Researcher: The target is a LuxR family transcriptional regulator from Filimonas, possibly a single domain of it: MEKALRKQLIEEAKNKKSVMGVLSLKNTLTGKQYIEGSLNTDALVNRIRFSLKNGLLKNEALQKDWQELGESCFVFEVVHIVKRDEKLYTNYSKEIQKATTAVIAQQIISNGLLYNEL

The starting binder is a nanobody: EVQLVESGGGLVQAGESLRLSCAASGSIYNAKYVGWYRQPPGKQREGVAAILKGDDAFYAESVKGRFAISKANAKNTVYLQMNSLRPEDTAVYYCKVDKDKKPYWGQGTQVTVSS

Predicted starting complex, target first:
Amino acid sequence: MEKALRKQLIEEAKNKKSVMGVLSLKNTLTGKQYIEGSLNTDALVNRIRFSLKNGLLKNEALQKDWQELGESCFVFEVVHIVKRDEKLYTNYSKEIQKATTAVIAQQIISNGLLYNEL
Amino acid sequence: EVQLVESGGGLVQAGESLRLSCAASGSIYNAKYVGWYRQPPGKQREGVAAILKGDDAFYAESVKGRFAISKANAKNTVYLQMNSLRPEDTAVYYCKVDKDKKPYWGQGTQVTVSS
């Protein structure tokens, strides 16, 4: 995690606001990632973890790897933060979608492995 | 099954332009993404540009503002316009199409940029 991103995450936690942005769930054995944007990344982590633990995740490849390799092989990380601007009426859903697509595209350009079904 | 054939490479001077084409033997309309990669001499293949679903184009930082990727679905062809070429752009350029959960690669076309 970059120093600037870590500092942002600490500041968001101090203000007790949900962090919004782009989440990565990474298989640490293969480097394969699942990328998803959210208005509330903490809630997204909880939802994905719940789904995986109960065999309910629709992404079959990710569900299978989780069951075969175990939870300890996977890491959740916020890889991009979309900051709130308290004075602007911004469509954060569209900003998050754009940031998510950019993160995915960068993985494609770097020939990274993705669980995402595009 | 998709076959990809790149063309348009060659030898050019720094600052000049080239346009690469990638002809596909089948439809690329439903491809999950199309892209261009390059392999510089003695280096590993690296990504250059991609078009994802929704037709947004994305670029490696080293080529932003100089290269433009496009596609023509009706012609089953992917293009890479390369402007302001530099000696470090010298590489074999490969077209990639990811379709039906399979990556398809072309044979490559050589681009050489002299000082």
């Amino acid at each position: 995690m970059e120093k600037a991103l870590r500092k942002q995450l600490i500041e968001e936690a101090k203000n007790k606001k949900s962090v919004m942005g782009v989440l990565s769930l990474k298989n640490t054995l293969t480097g394969k990632q699942y990328i998803e944007g959210s208005l509330n990344t903490d809630a997204l982590v909880n939802r994905i973890r719940f789904s995986l633990k109960n065999g309910l995740l629709k992404n079959e490849a990710l569900q299978k790897d989780w069951q075969e390799l175990g939870e300890s092989c996977f890491v959740f990380e916020v890889v991009h933060i979309v900051k709130r601007d308290e004075k602007l009426y911004t469509n954060y859903s569209k900003e998050i979608q754009k940031a998510t697509t950019a993160v995915i595209a960068q993985q494609i350009i770097s020939n990274g492995l993705l669980y995402n079904e595009l | 099954e998709v076959q990809l054939v790149e063309s348009g490479g060659g030898l050019v001077q720094a600052g000049e332009s080239l346009r690469l084409s990638c002809a596909a033997s089948g439809s690329i309309y439903n491809a999950k993404y199309v892209g261009w990669y390059r392999q510089p001499p003695g280096k590993q293949r690296e990504g250059v540009a991609a078009i994802l679903k929704g037709d947004d184009a994305f670029y490696a930082e080293s080529v932003k503002g100089r290269f433009a990727i496009s596609k023509a679905n009706a012609k089953n062809t992917v293009y890479l316009q390369m402007n302001s070429l530099r000696p470090e752009d010298t590489a074999v350029y490969y077209c990639k199409v990811d379709k039906d959960k399979k990556p398809y690669w072309g044979q490559g076309t050589q681009v050489t940029v002299s000082s």

How does it sit?

Modeller: All structures and binding outcomes here are computed, and none is confirmed by measurement. Numbering runs sequentially along each chain, with no antibody scheme, and residues are the binder's unless I assign them to the target.

In CDR2, Leu52 rests on Ala105 and Ile108 of a target helix, while Phe58 covers target Thr101, Ala102 and Ala105. In CDR1, Tyr33 meets target Ile108, and Lys32 lies against Leu118 in the target's terminal loop. Framework Tyr37 and Gly47 hydrogen-bond to the backbone of target Ile108 and Ile109, respectively, and Lys96 in CDR3 bonds to target Asn111. This is our first reference.

Researcher: What does changing lysine 32 to leucine, alanine 50 to lysine and leucine 52 to asparagine do to affinity?

Modeller: It sharply reduces predicted affinity, leaving no reliable pose. Ala50 grazes target Ile108 and Ile109, and Leu52 covers the same helix, so charged and polar replacements probably suit this greasy patch poorly. The change beside target Leu118 may also contribute.

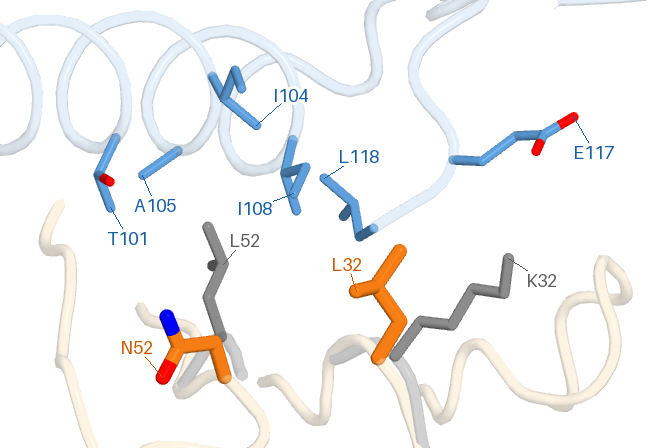
Leucine 52 to asparagine and lysine 32 to leucine, overlaid on the reference pose near target Ile108 and Leu118, with old side chains gray, new ones orange and target residues blue. The close-ups each come from a single predicted structure, whose polar contacts are dashed; the discussion ignores those that don't recur across predictions.

Researcher: Are lysine 32 to tryptophan, leucine 52 to tyrosine and aspartate 98 to tyrosine an improvement or a regression?

Modeller: A large predicted improvement, and this becomes the reference. Trp32 keeps the contact with target Leu118 and spreads across target Leu114, Asn116 and Glu117. Tyr52 stays on target Ile108 and trades target Ala105 for Thr101 and Ile104. Where Asp98 has no lasting contact, Tyr98 lies against target Glu117 and hydrogen-bonds to it. Broader aromatic coverage plausibly helps, though the credit cannot be divided.

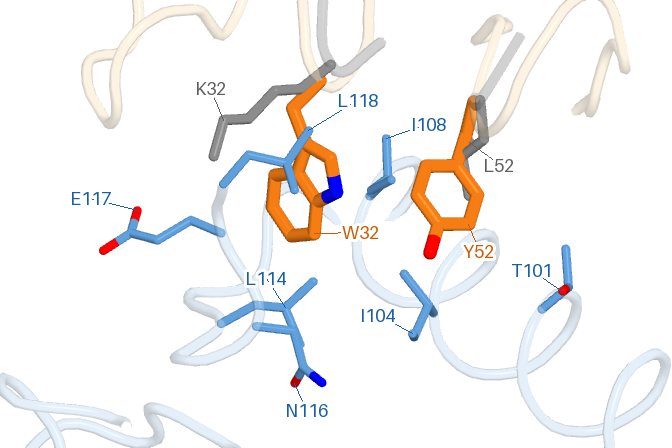
Leucine 52 to tyrosine and lysine 32 to tryptophan, with target Thr101, Ile104, Ile108, Leu114 and Glu117.

Researcher: Should lysine 53 to threonine and lysine 101 to leucine go into affinity maturation?

Modeller: No; they severely undermine modelled binding. In the reference, Lys53 hydrogen-bonds to target Thr101 and Lys101 leans on target Leu118. Shorter side chains may fail to reach, but the new placement is too uncertain to tell.

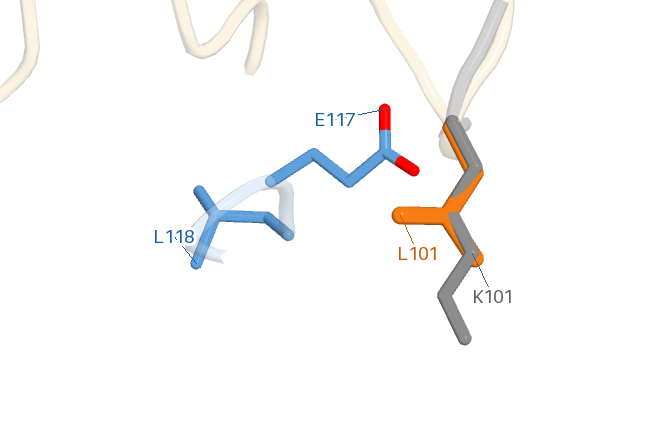
Lysine 101 to leucine, overlaid on the reference pose beside target Glu117 and Leu118.

Researcher: What is expected from tyrosine 33 to arginine, tyrosine 52 to phenylalanine and phenylalanine 58 to isoleucine?

Modeller: Much weaker predicted binding, with no dependable pose. The original rings cover the target helix at Thr101, Ile104, Ala105 and Ile108. Reshaping that cover while putting a charge beside target Ile108 probably spoils the fit.

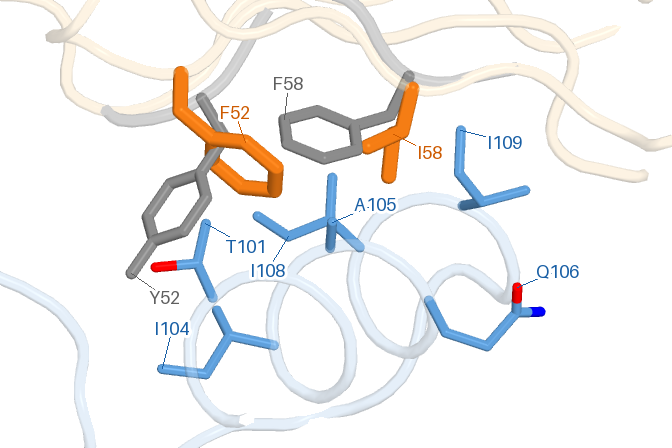
Tyrosine 52 to phenylalanine and phenylalanine 58 to isoleucine, overlaid on the reference pose near target Ile104, Ala105 and Ile108.

Researcher: Would ordering tyrosine 33 to phenylalanine, tyrosine 52 to asparagine and tyrosine 59 to valine give me a better binder?

Modeller: No, a far worse one is predicted, and it cannot be placed confidently. Tyr33 and Tyr52 both meet target Ile108, while Tyr59 only brushes target Ile109. Small, polar asparagine is a suspect, but it is not tested alone.

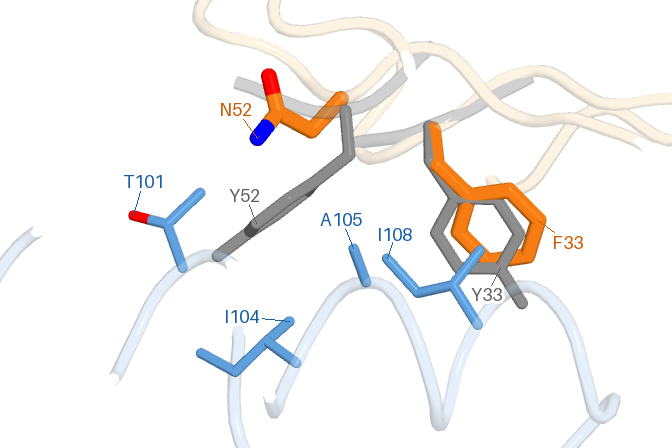
Tyrosine 52 to asparagine and tyrosine 33 to phenylalanine, with target Thr101, Ile104 and Ile108.

Researcher: Is complex formation favoured or disfavoured by tyrosine 52 to phenylalanine alone?

Modeller: Strongly disfavoured in the prediction. Removing just the hydroxyl leaves no trustworthy pose. Tyr52 lies on target Thr101, Ile104 and Ile108 without an identified hydrogen bond, so the contacts don't explain a loss this large.

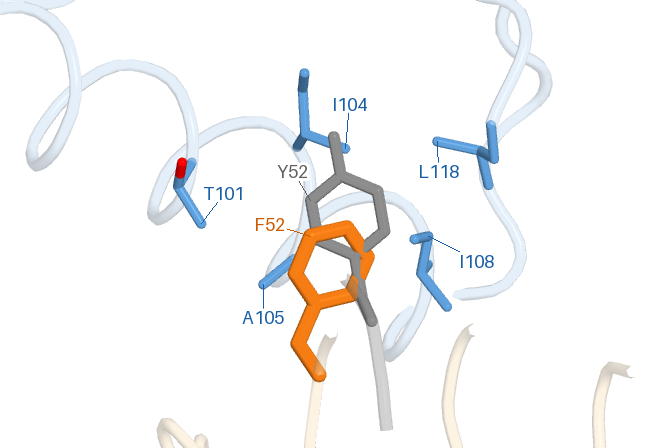
Tyrosine 52 to phenylalanine, with target Thr101, Ile104 and Ile108.

Researcher: What do lysine 101 to arginine and proline 103 to glutamate do to affinity?

Modeller: They raise predicted affinity, and both CDR3 changes enter the reference. Arg101 keeps lysine's packing against target Leu118 and adds hydrogen bonds to that residue's backbone and to target Glu117. Glu103 skims target Asn111, where proline has no steady contact. Asp100 also gains a backbone hydrogen bond with target Glu117, despite their like charges.

Trp32 lets go of target Leu118 and Tyr98 loses its hydrogen bond, but the new polar network apparently outweighs those losses.

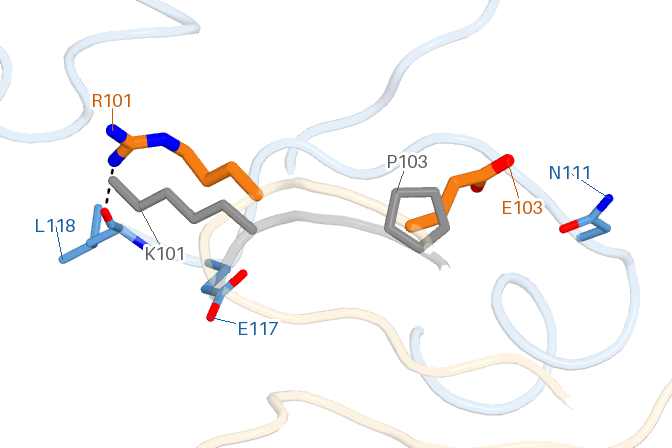
Lysine 101 to arginine and proline 103 to glutamate, with target Asn111, Glu117 and Leu118.

Researcher: Are tryptophan 32 to arginine, lysine 96 to glutamine and aspartate 100 to tyrosine an improvement or a regression?

Modeller: A predicted regression, with a shifted pose. Arg32 bonds to target Leu118 in place of tryptophan's broad loop contact. Gln96 loses the bond to target Asn111, Tyr100 loses the one to target Glu117, and Arg101's bonds go too. Removing the like-charge pairing seems not to compensate.

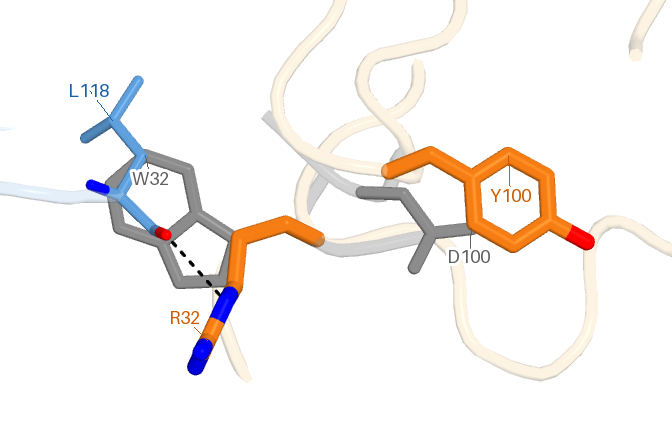
Tryptophan 32 to arginine and aspartate 100 to tyrosine near target Leu118, with the old binder overlaid on the new pose.

Researcher: Should asparagine 30 to tyrosine go into affinity maturation?

Modeller: It is optional; predicted binding is about the same. Neither side chain at this CDR1 position holds onto the target, and the reference keeps asparagine.

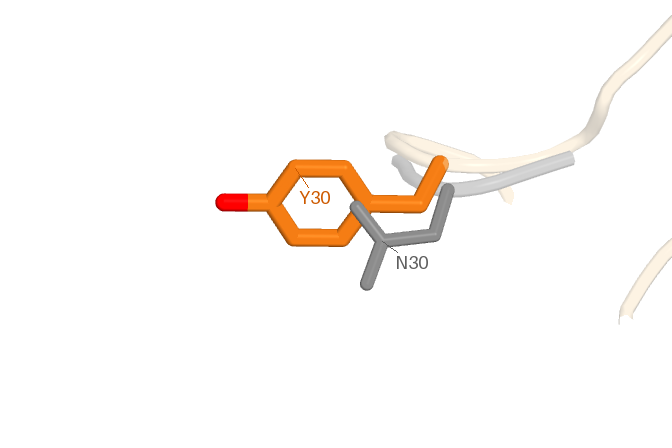
Asparagine 30 to tyrosine, with no target residue close enough to draw.

Researcher: What is expected from tyrosine 59 to arginine, tyrosine 98 to methionine and aspartate 100 to serine?

Modeller: Greatly diminished binding is expected. Position 59 goes from brushing target Ile109 to a backbone hydrogen bond with target Gln106, but positions 98 and 100 both release target Glu117. The binder shifts, and Trp32 slides from its broad patch to target Leu118. The loosened grip on the loop is a likely cause.

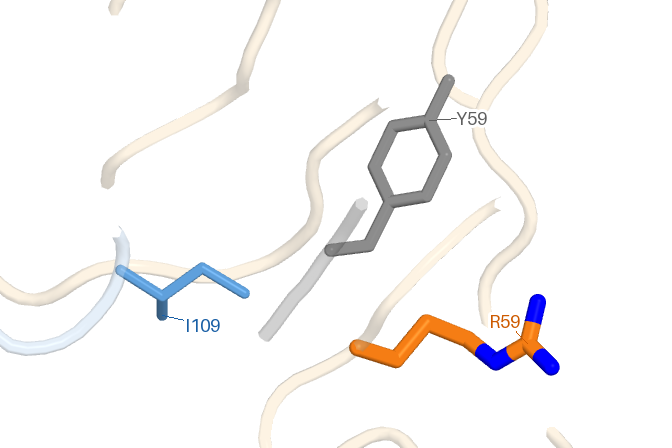
Tyrosine 59 to arginine, with target Ile109.

Researcher: Would tyrosine 33 to aspartate, tyrosine 59 to glycine and lysine 96 to valine give me a better binder?

Modeller: No, a much worse one by prediction, without a credible pose. Aspartate replaces a ring on hydrophobic target Ile108 with a charge, valine cannot make lysine's bond to target Asn111, and glycine may loosen the backbone near target Ile109. Any could contribute.

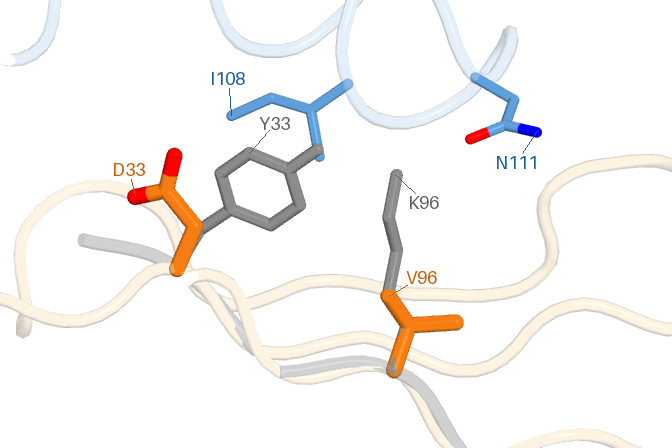
Tyrosine 33 to aspartate and lysine 96 to valine, overlaid on the reference pose with target Ile108 and Asn111.

Researcher: Is complex formation favoured or disfavoured by tryptophan 32 to lysine, tyrosine 52 to isoleucine and glycine 54 to lysine?

Modeller: Disfavoured, as modelled. Lys32 holds only target Leu118, Ile52 exchanges target Thr101 and Ile104 for Ala105, and position 54 stays out of contact. Arg101 gains a salt bridge to target Glu117, but both it and Asp100 lose their backbone bonds there. The salt bridge seemingly cannot repay those bonds and the lost aromatic coverage.

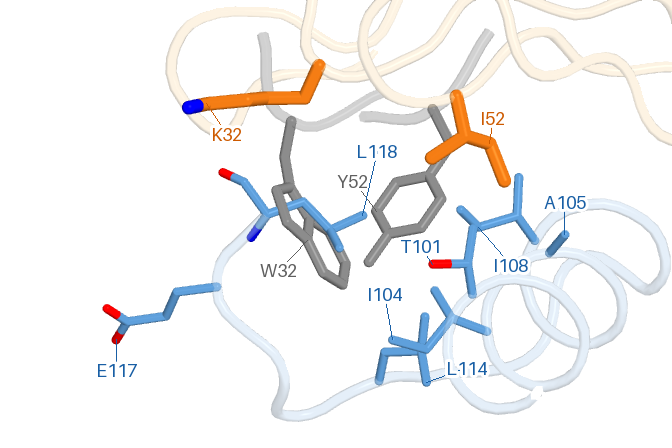
Tyrosine 52 to isoleucine and tryptophan 32 to lysine, with target Ile104, Ala105, Ile108, Glu117 and Leu118.

Researcher: What do lysine 53 to glycine, tyrosine 59 to tryptophan and lysine 96 to asparagine do to affinity?

Modeller: They greatly reduce computed affinity. Position 53 touches target Thr101 only lightly either way, Trp59 loses the slight contact with target Ile109, and Asn96 drops the bond to target Asn111, perhaps being too short. The pose moves, taking Trp32 off target Leu114, Asn116 and Glu117.

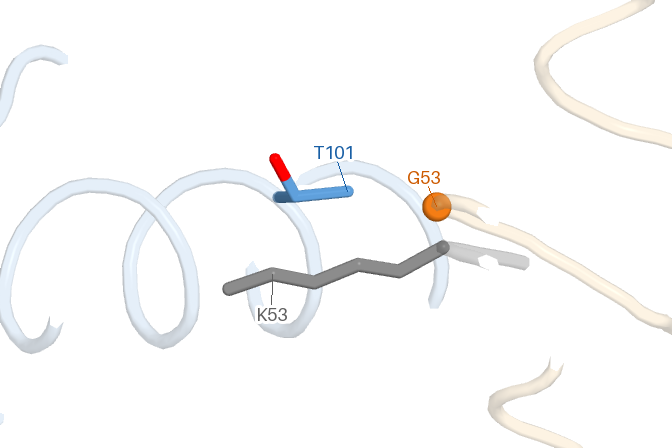
Lysine 53 to glycine near target Thr101, with the old binder overlaid on the new pose.

Researcher: Is lysine 102 to arginine an improvement or a regression?

Modeller: Neither; it is predicted to perform on par. The charge is conserved and neither residue steadily engages the target. The reference keeps lysine.

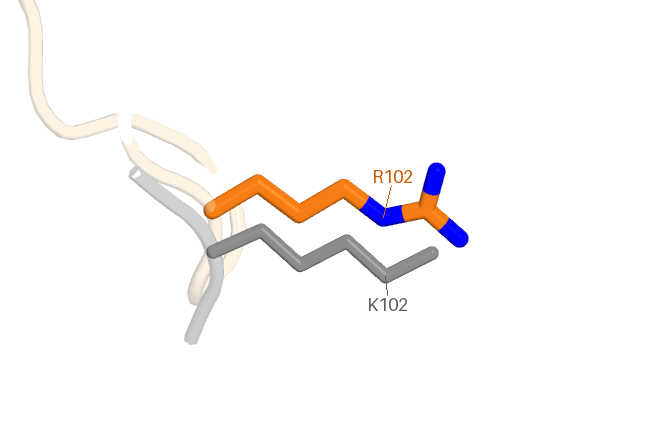
Lysine 102 to arginine, with no target residue near enough to show.

Researcher: Should tryptophan 32 to lysine and tyrosine 52 to leucine go into affinity maturation?

Modeller: No; they weaken predicted binding. These starting residues return to their narrower contacts, Lys32 on target Leu118 and Leu52 on target Ala105 and Ile108. Asp100 and Arg101 also lose their backbone bonds to target Glu117. This supports the aromatic pair, though leucine's milder result here than phenylalanine's alone suggests that docking does not always need a hydroxyl at 52.

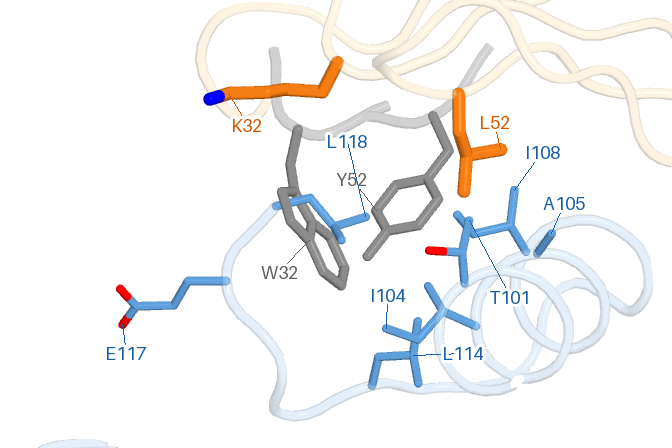
Tyrosine 52 to leucine and tryptophan 32 to lysine, with target Ala105, Ile108, Leu114 and Leu118.

Researcher: What is expected from aspartate 56 to asparagine?

Modeller: Improved binding is expected, and this becomes the reference. Neither residue makes a lasting target contact, but nearby Lys53 now settles against target Thr101. Removing a negative charge from CDR2 may free that lysine, although the contacts alone don't establish this.

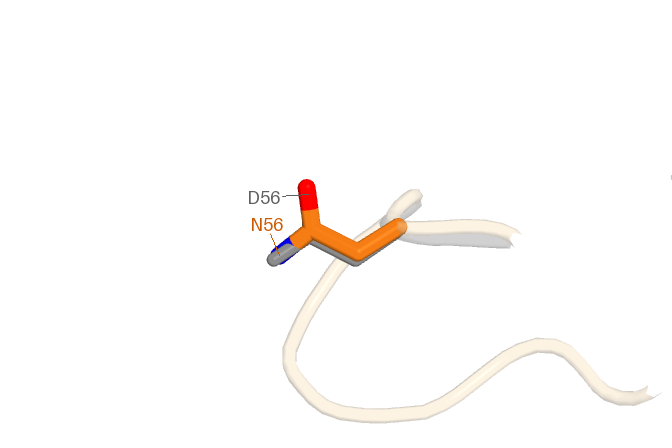
Aspartate 56 to asparagine, with no target residue close enough to draw.

Researcher: Would tyrosine 52 to aspartate and lysine 53 to phenylalanine give me a better binder?

Modeller: No, a far worse one is predicted, with no settled pose. Aspartate puts a short, charged group where tyrosine covers target Ile104 and Ile108, a likely mismatch. Phenylalanine may also disturb the contact Lys53 makes with target Thr101.

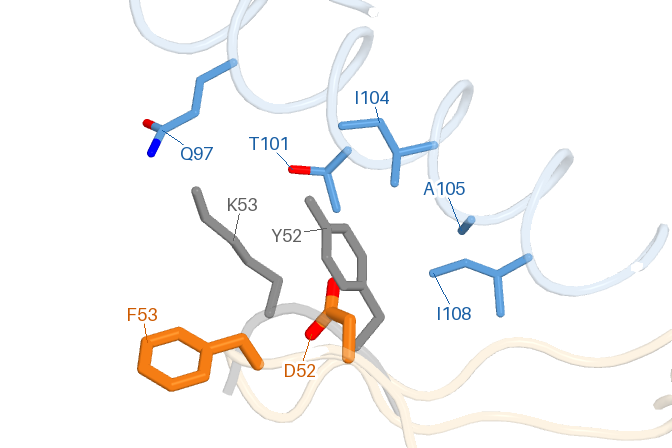
Tyrosine 52 to aspartate and lysine 53 to phenylalanine, overlaid on the reference pose with target Gln97, Thr101, Ile104 and Ile108.

Researcher: Which design comes out best overall?

Modeller: The one combining lysine 32 to tryptophan, leucine 52 to tyrosine, aspartate 56 to asparagine, aspartate 98 to tyrosine, lysine 101 to arginine and proline 103 to glutamate. It is predicted to bind far better than the start, with a confidently modelled interface.

Its sequence is: EVQLVESGGGLVQAGESLRLSCAASGSIYNAWYVGWYRQPPGKQREGVAAIYKGDNAFYAESVKGRFAISKANAKNTVYLQMNSLRPEDTAVYYCKVYKDRKEYWGQGTQVTVSS

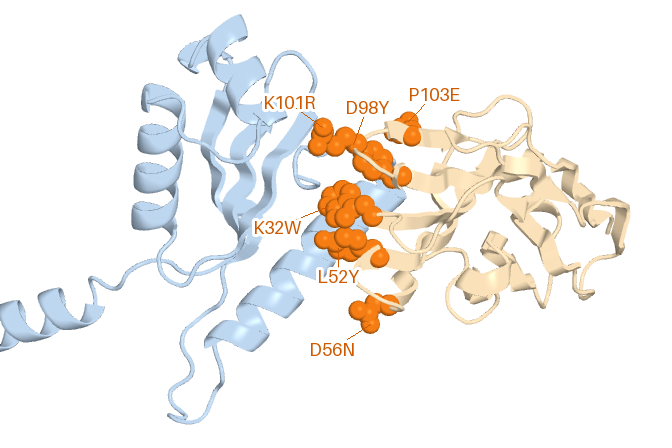
The whole final complex, with the target pale blue, the binder pale orange and side chains that differ from the start as orange spheres.

Researcher: What does this target want from a binder?

Modeller: The predictions favour holding its helix and terminal loop together. On the helix, they favour aromatic cover from Tyr33, Tyr52 and Phe58, with Lys53 against target Thr101 and Tyr37 and Gly47 bonding to the target backbone. Tyrosine over phenylalanine at 52 and neutral asparagine over aspartate at 56 are the preferences shown by single changes; the rest are inferred from contacts and combined changes.

On the loop, they favour broad rings at Trp32 and Tyr98, and long hydrogen-bond donors at Lys96, for target Asn111, and Arg101, for target Leu118. The backbone bonds linking Asp100 and Arg101 to target Glu117 also look worth preserving.

They disfavour designs that put charged or small polar residues at 33, 50 or 52, shorten Lys96, or give up the broad contact at 32. The changes at 30 and 102, which make no steady contact, offer no predicted gain.